# Nanobody replacements against an archaeal OB domain

The surface this nanobody covers is made mostly of β-strands, bordered by loops and a short helical stretch, and it mixes aromatic side chains with charged ones. It belongs to an OB domain-containing protein from a Hadesarchaea archaeon. All structures here are computed, as is every verdict on whether binding rises, falls or holds.

Target sequence: MYSPAYKVKAEDLIFGKCESEESGISLVTPWGARVKKVRILGTVVNRYVKEDGSYAFISLDDGSGVVRVKAWREDVKMIEPFKEGDIVDVIGRVRLNERDGEVYIVPDLVIMVSDPNVELLRELEIIEERLKLLGSGMGPRKEGQTPRDAVIGVLMQGEPMSVEEISRATGIPVDRVNDIIEELLAEGRIAEKDVGKFGVV

Starting nanobody: EVQLLESGGGLVQPGGSLRLSCAASGRTFSLYDMAWFRQAPGKERELVSEIIHFGDKYYADSVKGRFTISRDNSKNTLYLQMNSLKPEDTAVYYCNASNLEDPGSPEYWGQGTLVTVSS

Predicted starting complex, target first:
Amino acid sequence: MYSPAYKVKAEDLIFGKCESEESGISLVTPWGARVKKVRILGTVVNRYVKEDGSYAFISLDDGSGVVRVKAWREDVKMIEPFKEGDIVDVIGRVRLNERDGEVYIVPDLVIMVSDPNVELLRELEIIEERLKLLGSGMGPRKEGQTPRDAVIGVLMQGEPMSVEEISRATGIPVDRVNDIIEELLAEGRIAEKDVGKFGVV
Amino acid sequence: EVQLLESGGGLVQPGGSLRLSCAASGRTFSLYDMAWFRQAPGKERELVSEIIHFGDKYYADSVKGRFTISRDNSKNTLYLQMNSLKPEDTAVYYCNASNLEDPGSPEYWGQGTLVTVSS
């Protein structure tokens, strides 16, 4: 079964959540898409080729963030020709570096982009896909969104909220919200900003 | 620190098969890029096959289609299945663990296991 390449922004990878699966690794974007193969268009802003040629990377900046495209052994030739300033369209597999938590791409194909209109088209394609995931005021709530994501989402919108306020806004039972708040506090993602009220750090 | 111990070498006739194993000590075996190298008498050590920590596999042209690398992270063991062996495959085979993306990271080597393919 093929996994289609999903057009993403760097921010989708940086702020996504990686999950291990039997067939490899997948990432759930902040917009709710589950992806294994991605397609990302960006400008090369850094490069490195190891002296013995066994490893290389290029760093892509698409305006939303910077992600690395990494290659080993004979696959190094796939990225080695590209220089800082080149605009490239990369199809590849999402990976997680367990040592430092970096999400990066292992390339299957790298294409030079010479027409600046391609960048605009890609931005519009991504906006269109994000709108499909969210709907006209309703996102893919039941697909991919966890109670934990829902709690983070409401807290990011503004003022600190109590457990009861979070429960009402998300529809999640108070007991479950308490468990989630304890987890997020332990992780340093939120803090008690006022007595009984929590907000993002 | 990783310690590596190869086994499975021996004498085999041309066309035969052997399976090499490399037992690794250490809790982070799954994080390493693992490889088999070989060195024939009077020659430089050469890469035979490699499996990257995320599972992608690489083979020297001389062994493609005949050798298969694999790893079992639950047993901390690297394997090389060698089929259709030729006299040219005679060498000491070495297990290697490395972090290829970090130029300052040390490599770890096993003691080697001898494979002899006699006509």

Numbering is sequential along each chain and follows no antibody scheme. Each design makes replacements in the binder of the current lead, initially the starting nanobody. CDR1, CDR2 and CDR3 are its binding loops.

## 1. Aspartate 56 to glutamate

Asp56, in CDR2, forms a salt bridge with target Arg93 and lies near the like-charged target Asp75. Does glutamate compromise predicted binding?

Result: No, it roughly matches the current lead, which stays. Glu56 keeps both the bridge and the acidic neighbor, so the extra length seems to change little.

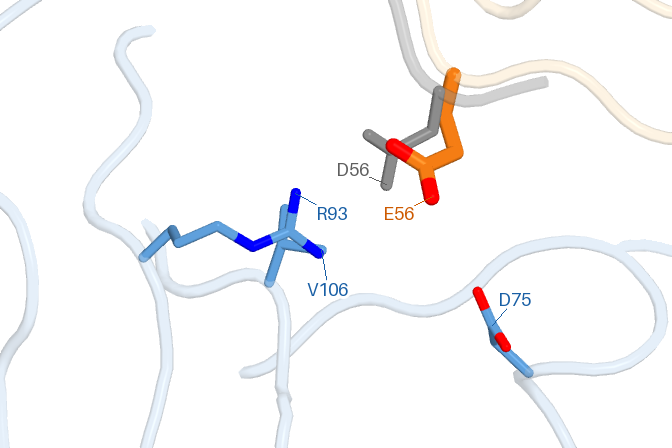
Aspartate 56 to glutamate near target Asp75, Arg93 and Val106, with the old side chain gray, the new one orange and target residues blue. Only one of the repeated predictions is pictured each time, with dashes for its possible hydrogen bonds; the text goes by what most predictions agree on, which may be fewer bonds.

## 2. Glutamate 107 to aspartate

Glu107, in CDR3, has no lasting contact with the target. True or false: shortening it to aspartate would cost some predicted binding.

Result: False; the design gains predicted binding and becomes the current lead. Asp107 also makes no consistent contact, so the interface does not explain the gain.

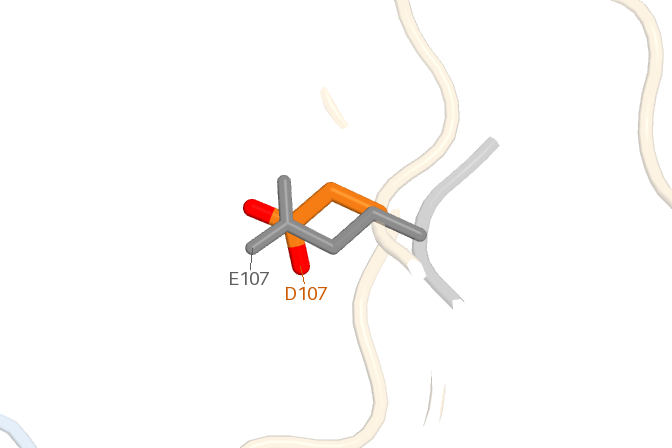
Glutamate 107 to aspartate, with no target residue near enough to draw.

## 3. Tyrosine 32 to methionine, phenylalanine 54 to tyrosine

Tyr32, in CDR1, grazes target Arg99, while Phe54, in CDR2, rests against target Trp72, Arg95 and Val106. Is this variant expected to out-bind the current lead?

Result: No, it falls far short and is dropped. Met32 has no lasting contact, Tyr54 adds target Tyr104 to the old partners, and binder Glu101 gains a salt bridge with target Arg99. Added contacts evidently guarantee nothing, and neither replacement can be blamed alone.

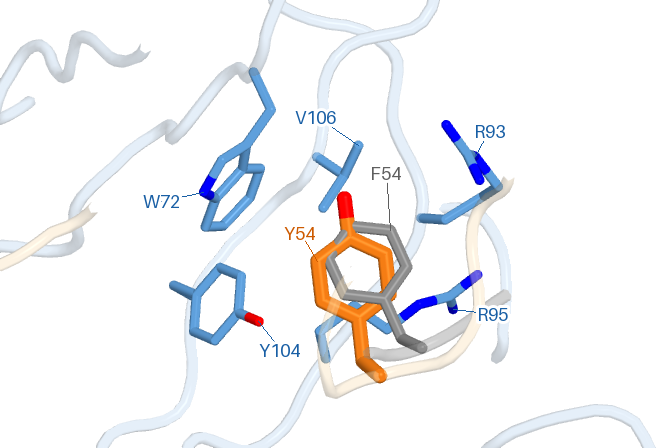
Phenylalanine 54 to tyrosine beside target Trp72, Arg93, Arg95, Tyr104 and Val106.

## 4. Asparagine 99 to glycine

In the current lead, the binder's Asn99, in CDR3, only brushes target Lys50 and Arg99. Does glycine compromise modelled binding?

Result: Yes, severely, and the design is discarded. No reliable placement on the target emerges. Glycine frees the backbone, so the asparagine may matter more for shaping CDR3 than for its light contacts.

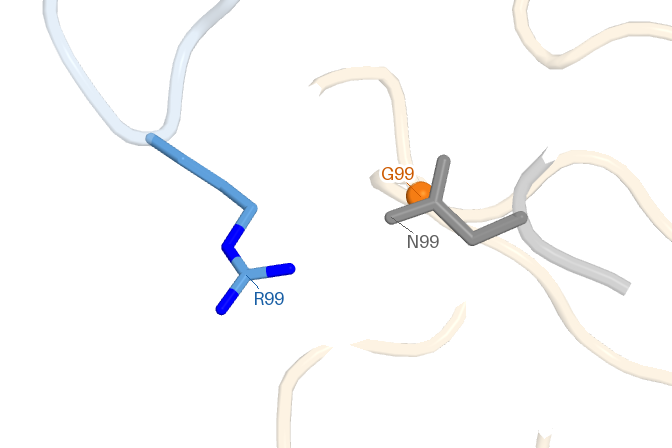
Asparagine 99 to glycine in the binder, near the target's Arg99.

## 5. Tyrosine 58 to leucine

Tyr58, in CDR2, lies along target Trp72, Arg73, Glu74 and Asp75, hydrogen bonding to Asp75 and the Trp72 backbone. True or false: leucine would cost some predicted binding.

Result: True, much of it is lost, and the current lead stands. The complex can no longer be modelled with confidence. Leucine lacks both the flat ring and the hydroxyl, which probably anchor the binder to this stretch.

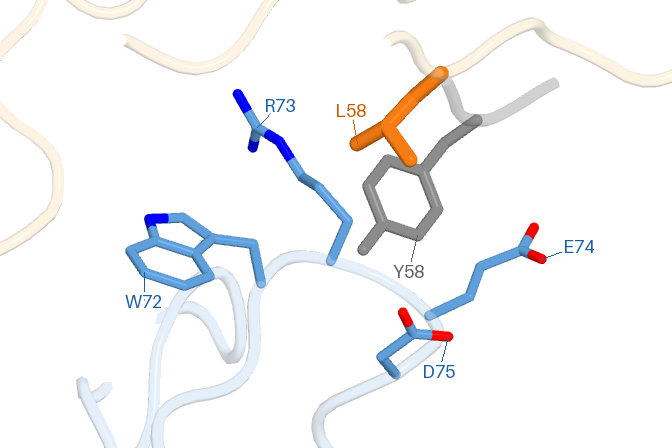
Tyrosine 58 to leucine alongside target Trp72, Arg73, Glu74 and Asp75.

## 6. Leucine 31 to methionine

Leu31, in CDR1, leans on target Arg99 and hydrogen bonds to it through the binder's backbone. Can the methionine variant out-bind the current lead in the prediction?

Result: No, it ties and is not kept. Met31 preserves both interactions, and binder His53 gains a hydrogen bond to target Tyr104. A backbone bond needs no particular side chain, which may explain the tolerance.

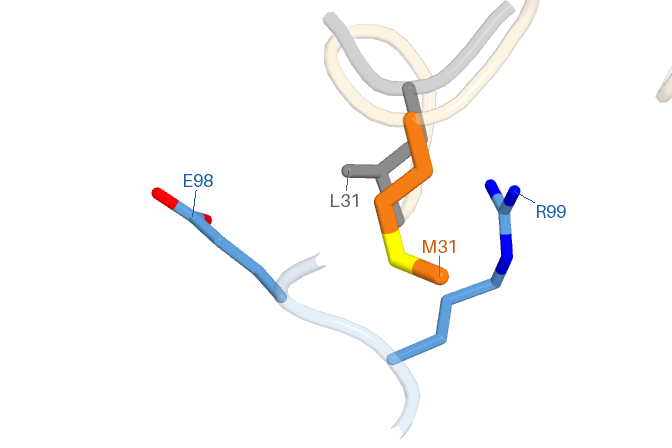
Leucine 31 to methionine near target Glu98 and Arg99.

## 7. Phenylalanine 54 to asparagine

Phe54 sets its ring against target Trp72, Arg95 and Val106. Does a small polar replacement compromise predicted binding?

Result: No, it is an improvement and becomes the current lead. Asn54 still touches Arg95 and hydrogen bonds to target Tyr104. Binder Asp56 gains a salt bridge to Arg95, and binder Glu101 settles against target Lys70 and Trp72 but loses its hydrogen bond to target Tyr55. Binder Leu31 stops leaning on target Arg99. Removing the ring plausibly lets polar partners meet more closely.

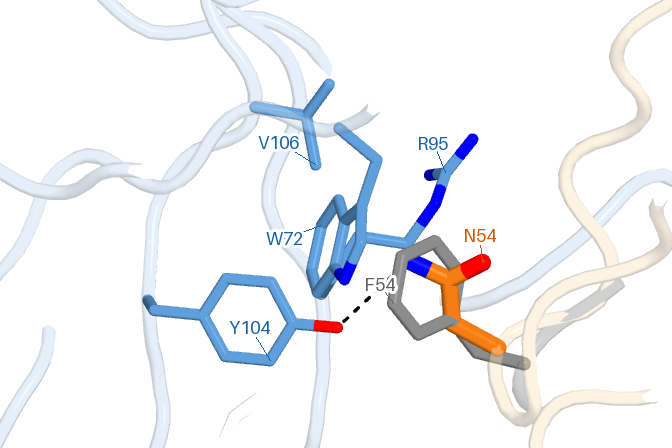
Phenylalanine 54 to asparagine near target Trp72, Arg95, Tyr104 and Val106, with the old binder laid onto the new pose.

## 8. Glutamate 50 to leucine

Glu50, in CDR2, forms a salt bridge with target Arg73. True or false: leucine would cost some computed binding.

Result: False; predicted binding is retained, and the current lead stays. Leu50 nestles against Arg73, and binder Leu31 regains its side-chain contact with target Arg99. Arginine has a hydrocarbon stem as well as a charged tip, so nonpolar contact may substitute for the bridge.

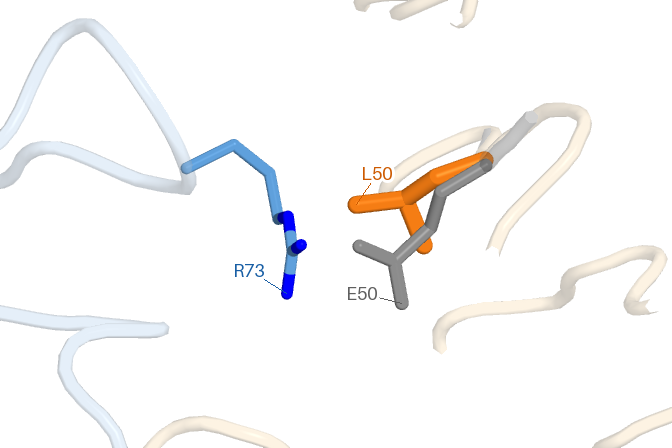
Glutamate 50 to leucine next to target Arg73.

## 9. Tyrosine 58 to glutamine, leucine 100 to tryptophan

Tyr58 covers target Trp72 through Asp75 and hydrogen bonds to Asp75. Leu100, in CDR3, touches Trp72, and its backbone hydrogen bonds to target Lys50. Is this variant predicted to out-bind the current lead?

Result: No, it falls far short and is dropped. The model finds no dependable bound arrangement. Losing Tyr58 could suffice, as design 5 suggests, so the effect of Trp100 remains unknown.

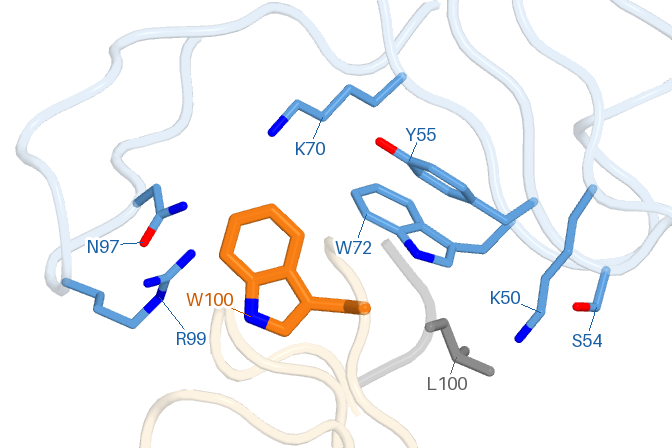
Leucine 100 to tryptophan amid target Lys50, Ser54, Tyr55, Lys70, Trp72, Asn97 and Arg99.

## 10. Aspartate 56 to glutamate, tyrosine 58 to lysine

Asp56 now pairs with target Arg95, while Tyr58 spans target Trp72 through Asp75. Do these replacements compromise expected binding?

Result: Yes, greatly, and neither is kept. Glu56 bridges target Arg93 and Arg95, and Lys58 bridges Asp75, but the ring's broad contact disappears. Binder Glu50 and Leu100 gain contact with target Arg73, while binder Asn54 and Glu101 lose close contact with target Arg95 and Lys70, respectively. Since Glu56 alone was neutral earlier, losing the tyrosine is the likelier cause.

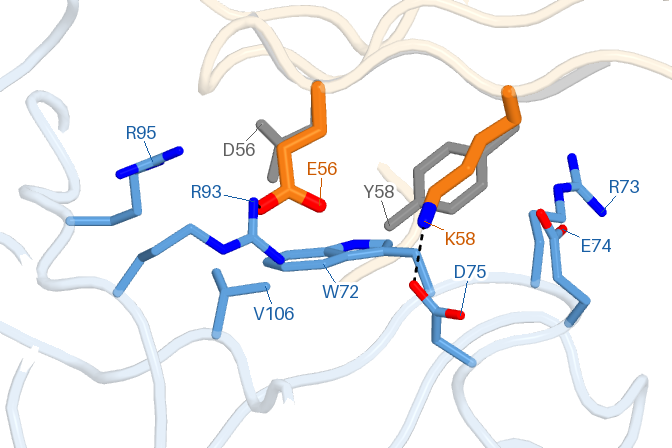
Tyrosine 58 to lysine and aspartate 56 to glutamate, with target Trp72 through Asp75, Arg93, Arg95 and Val106.

## 11. Leucine 31 to tryptophan, aspartate 56 to glutamate

Leu31 holds target Arg99 only through a backbone hydrogen bond, and Asp56 pairs with target Arg95. True or false: these replacements would cost some predicted binding.

Result: False; the design gains predicted binding and becomes the current lead. Trp31 lies against Arg99, though the backbone bond is gone. Glu56 bridges target Arg93 and Arg95 and touches target Val106, despite nearing target Asp75. Binder Tyr58 recovers its hydrogen bond to the target's Trp72 backbone. Aromatic rings suit arginine and glutamate reaches farther than aspartate, so either replacement or both may contribute.

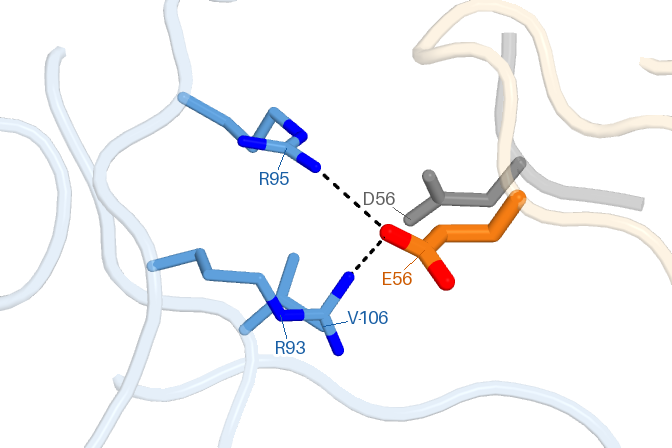
Aspartate 56 to glutamate beside target Arg93, Arg95 and Val106.

## 12. Aspartate 102 to serine

Asp102, in CDR3, makes only glancing contact with target Lys50. Can the serine variant out-bind the current lead in the model?

Result: No, it ties and is not carried forward. Ser102 brushes Lys50 just as lightly, suggesting that the charge contributes little.

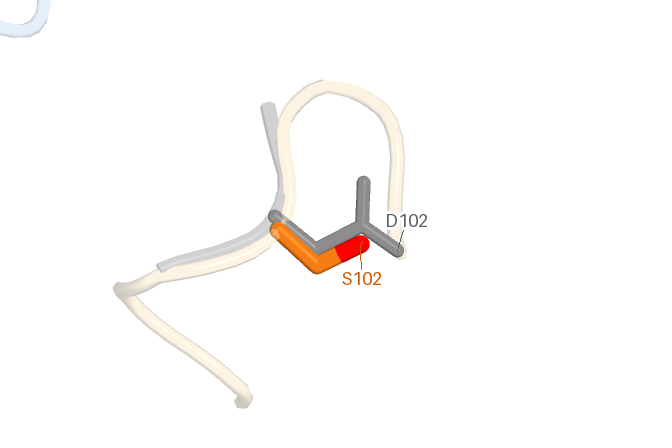
Aspartate 102 to serine, with no target residue within drawing range.

## 13. Asparagine 54 to tyrosine, leucine 100 to glutamine

Asn54 touches target Trp72 and Arg95 and hydrogen bonds to target Tyr104. Leu100 meets Trp72, with a backbone bond to target Lys50. Do these replacements compromise predicted binding?

Result: Yes, by a wide margin, so the current lead stays. Tyr54 contacts target Trp72, Arg95, Tyr104 and Val106 but lacks the hydrogen bond. Gln100 keeps Trp72 and loses the Lys50 bond, while binder Trp31 gains a backbone bond to target Arg99. Either lost bond could matter.

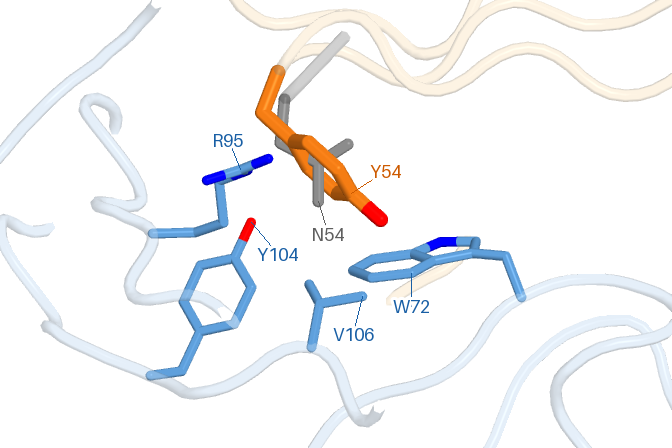
Asparagine 54 to tyrosine among target Trp72, Arg95, Tyr104 and Val106.

## 14. Histidine 53 to glutamine, asparagine 54 to tyrosine

His53, in CDR2, skims target Trp72, Asn97 and Tyr104. Asn54 touches target Trp72 and Arg95 and bonds to Tyr104. True or false: these replacements would cost some modelled binding.

Result: True, the predicted loss is large, and both are discarded. Gln53 hydrogen bonds to target Arg99. Tyr54 leaves Arg95, lies against Trp72, Asn97 and Tyr104, and bonds to Asn97 instead. Tyr54 recurs in poor designs, which suggests a bad fit, though it never appears alone.

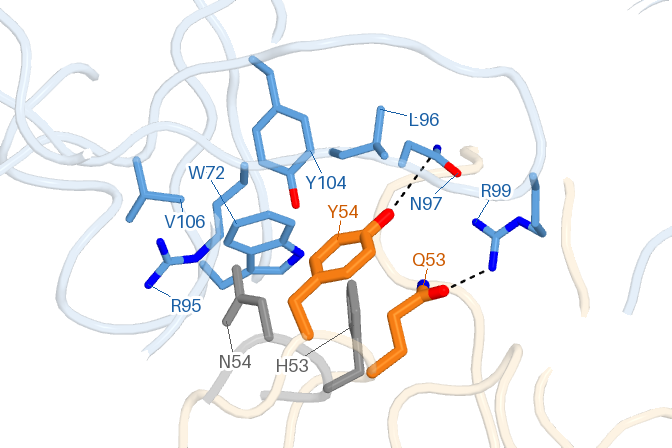
Asparagine 54 to tyrosine and histidine 53 to glutamine, with target Trp72, Arg95, Leu96, Asn97, Arg99, Tyr104 and Val106.

## 15. Isoleucine 52 to phenylalanine

Ile52, in CDR2, sits against target Trp72. Is the phenylalanine variant expected to out-bind the current lead?

Result: No, it falls far short and is dropped. Phe52 touches target Trp72 and Arg73, and binder Trp31 and His53 gain bonds to target Arg99. However, binder Tyr58 loses its contact with Trp72 and its hydrogen bonds to that residue's backbone and target Asp75. The larger ring probably crowds the tyrosine out.

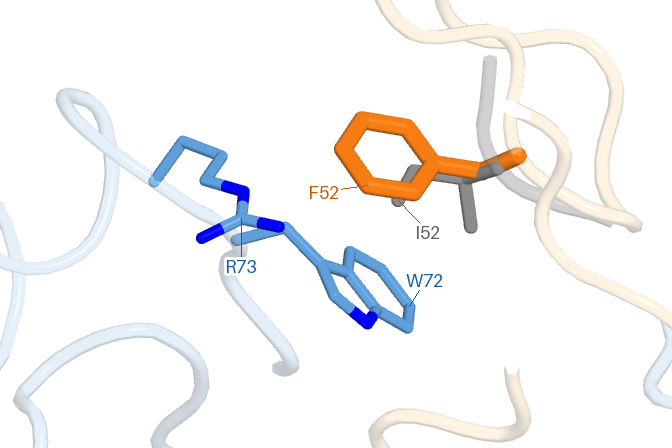
Isoleucine 52 to phenylalanine beside target Trp72 and Arg73.

## 16. Isoleucine 52 to methionine

Ile52 presents a branched, nonpolar side chain to target Trp72. Does methionine compromise predicted binding?

Result: Yes, though less than phenylalanine, and it is not kept. Met52 still touches Trp72, so the contacts offer no explanation. Isoleucine's compact shape may simply fit better than either alternative.

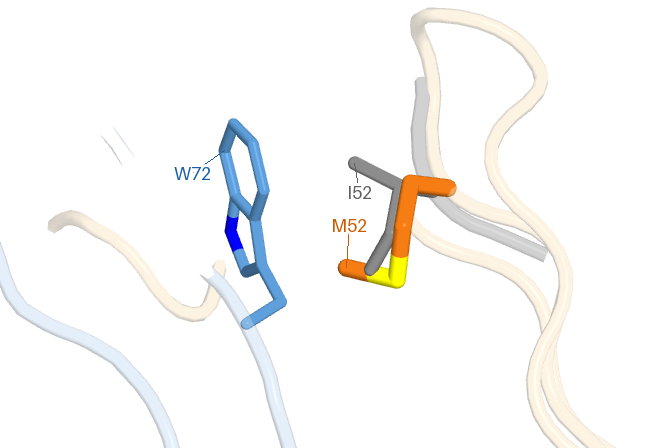
Isoleucine 52 to methionine against target Trp72.

## The overall best design

Design 11 is the best, with a confidently modelled interface and far better predicted binding than the start. It carries leucine 31 to tryptophan, phenylalanine 54 to asparagine, aspartate 56 to glutamate and glutamate 107 to aspartate.

Final nanobody: EVQLLESGGGLVQPGGSLRLSCAASGRTFSWYDMAWFRQAPGKERELVSEIIHNGEKYYADSVKGRFTISRDNSKNTLYLQMNSLKPEDTAVYYCNASNLEDPGSPDYWGQGTLVTVSS

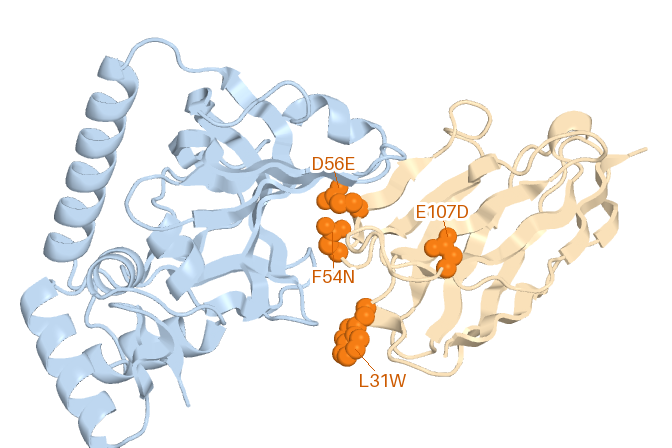
The whole final complex, with the target pale blue, the binder pale orange and side chains that differ from the start as orange spheres.

## What this target wants

The predictions favor a binder gathered around target Trp72, with compact Ile52 and Leu100 against the ring and Tyr58 extending toward target Asp75. At binder position 54 they favor a small polar side chain that bonds to target Tyr104, and at 56 an acid facing target Arg93 and Arg95. Binder Glu101 pairs with target Lys70, although it was never varied.

The edges appear more forgiving. Binder position 31 accepts large nonpolar side chains beside target Arg99, 50 takes glutamate or leucine beside target Arg73, and 102 needs no charge. Asp107 is favored for reasons the contacts do not reveal.

The predictions argue against replacing the binder's Tyr58, putting phenylalanine or methionine at 52 or glycine at 99, and, less certainly, putting tyrosine at 54.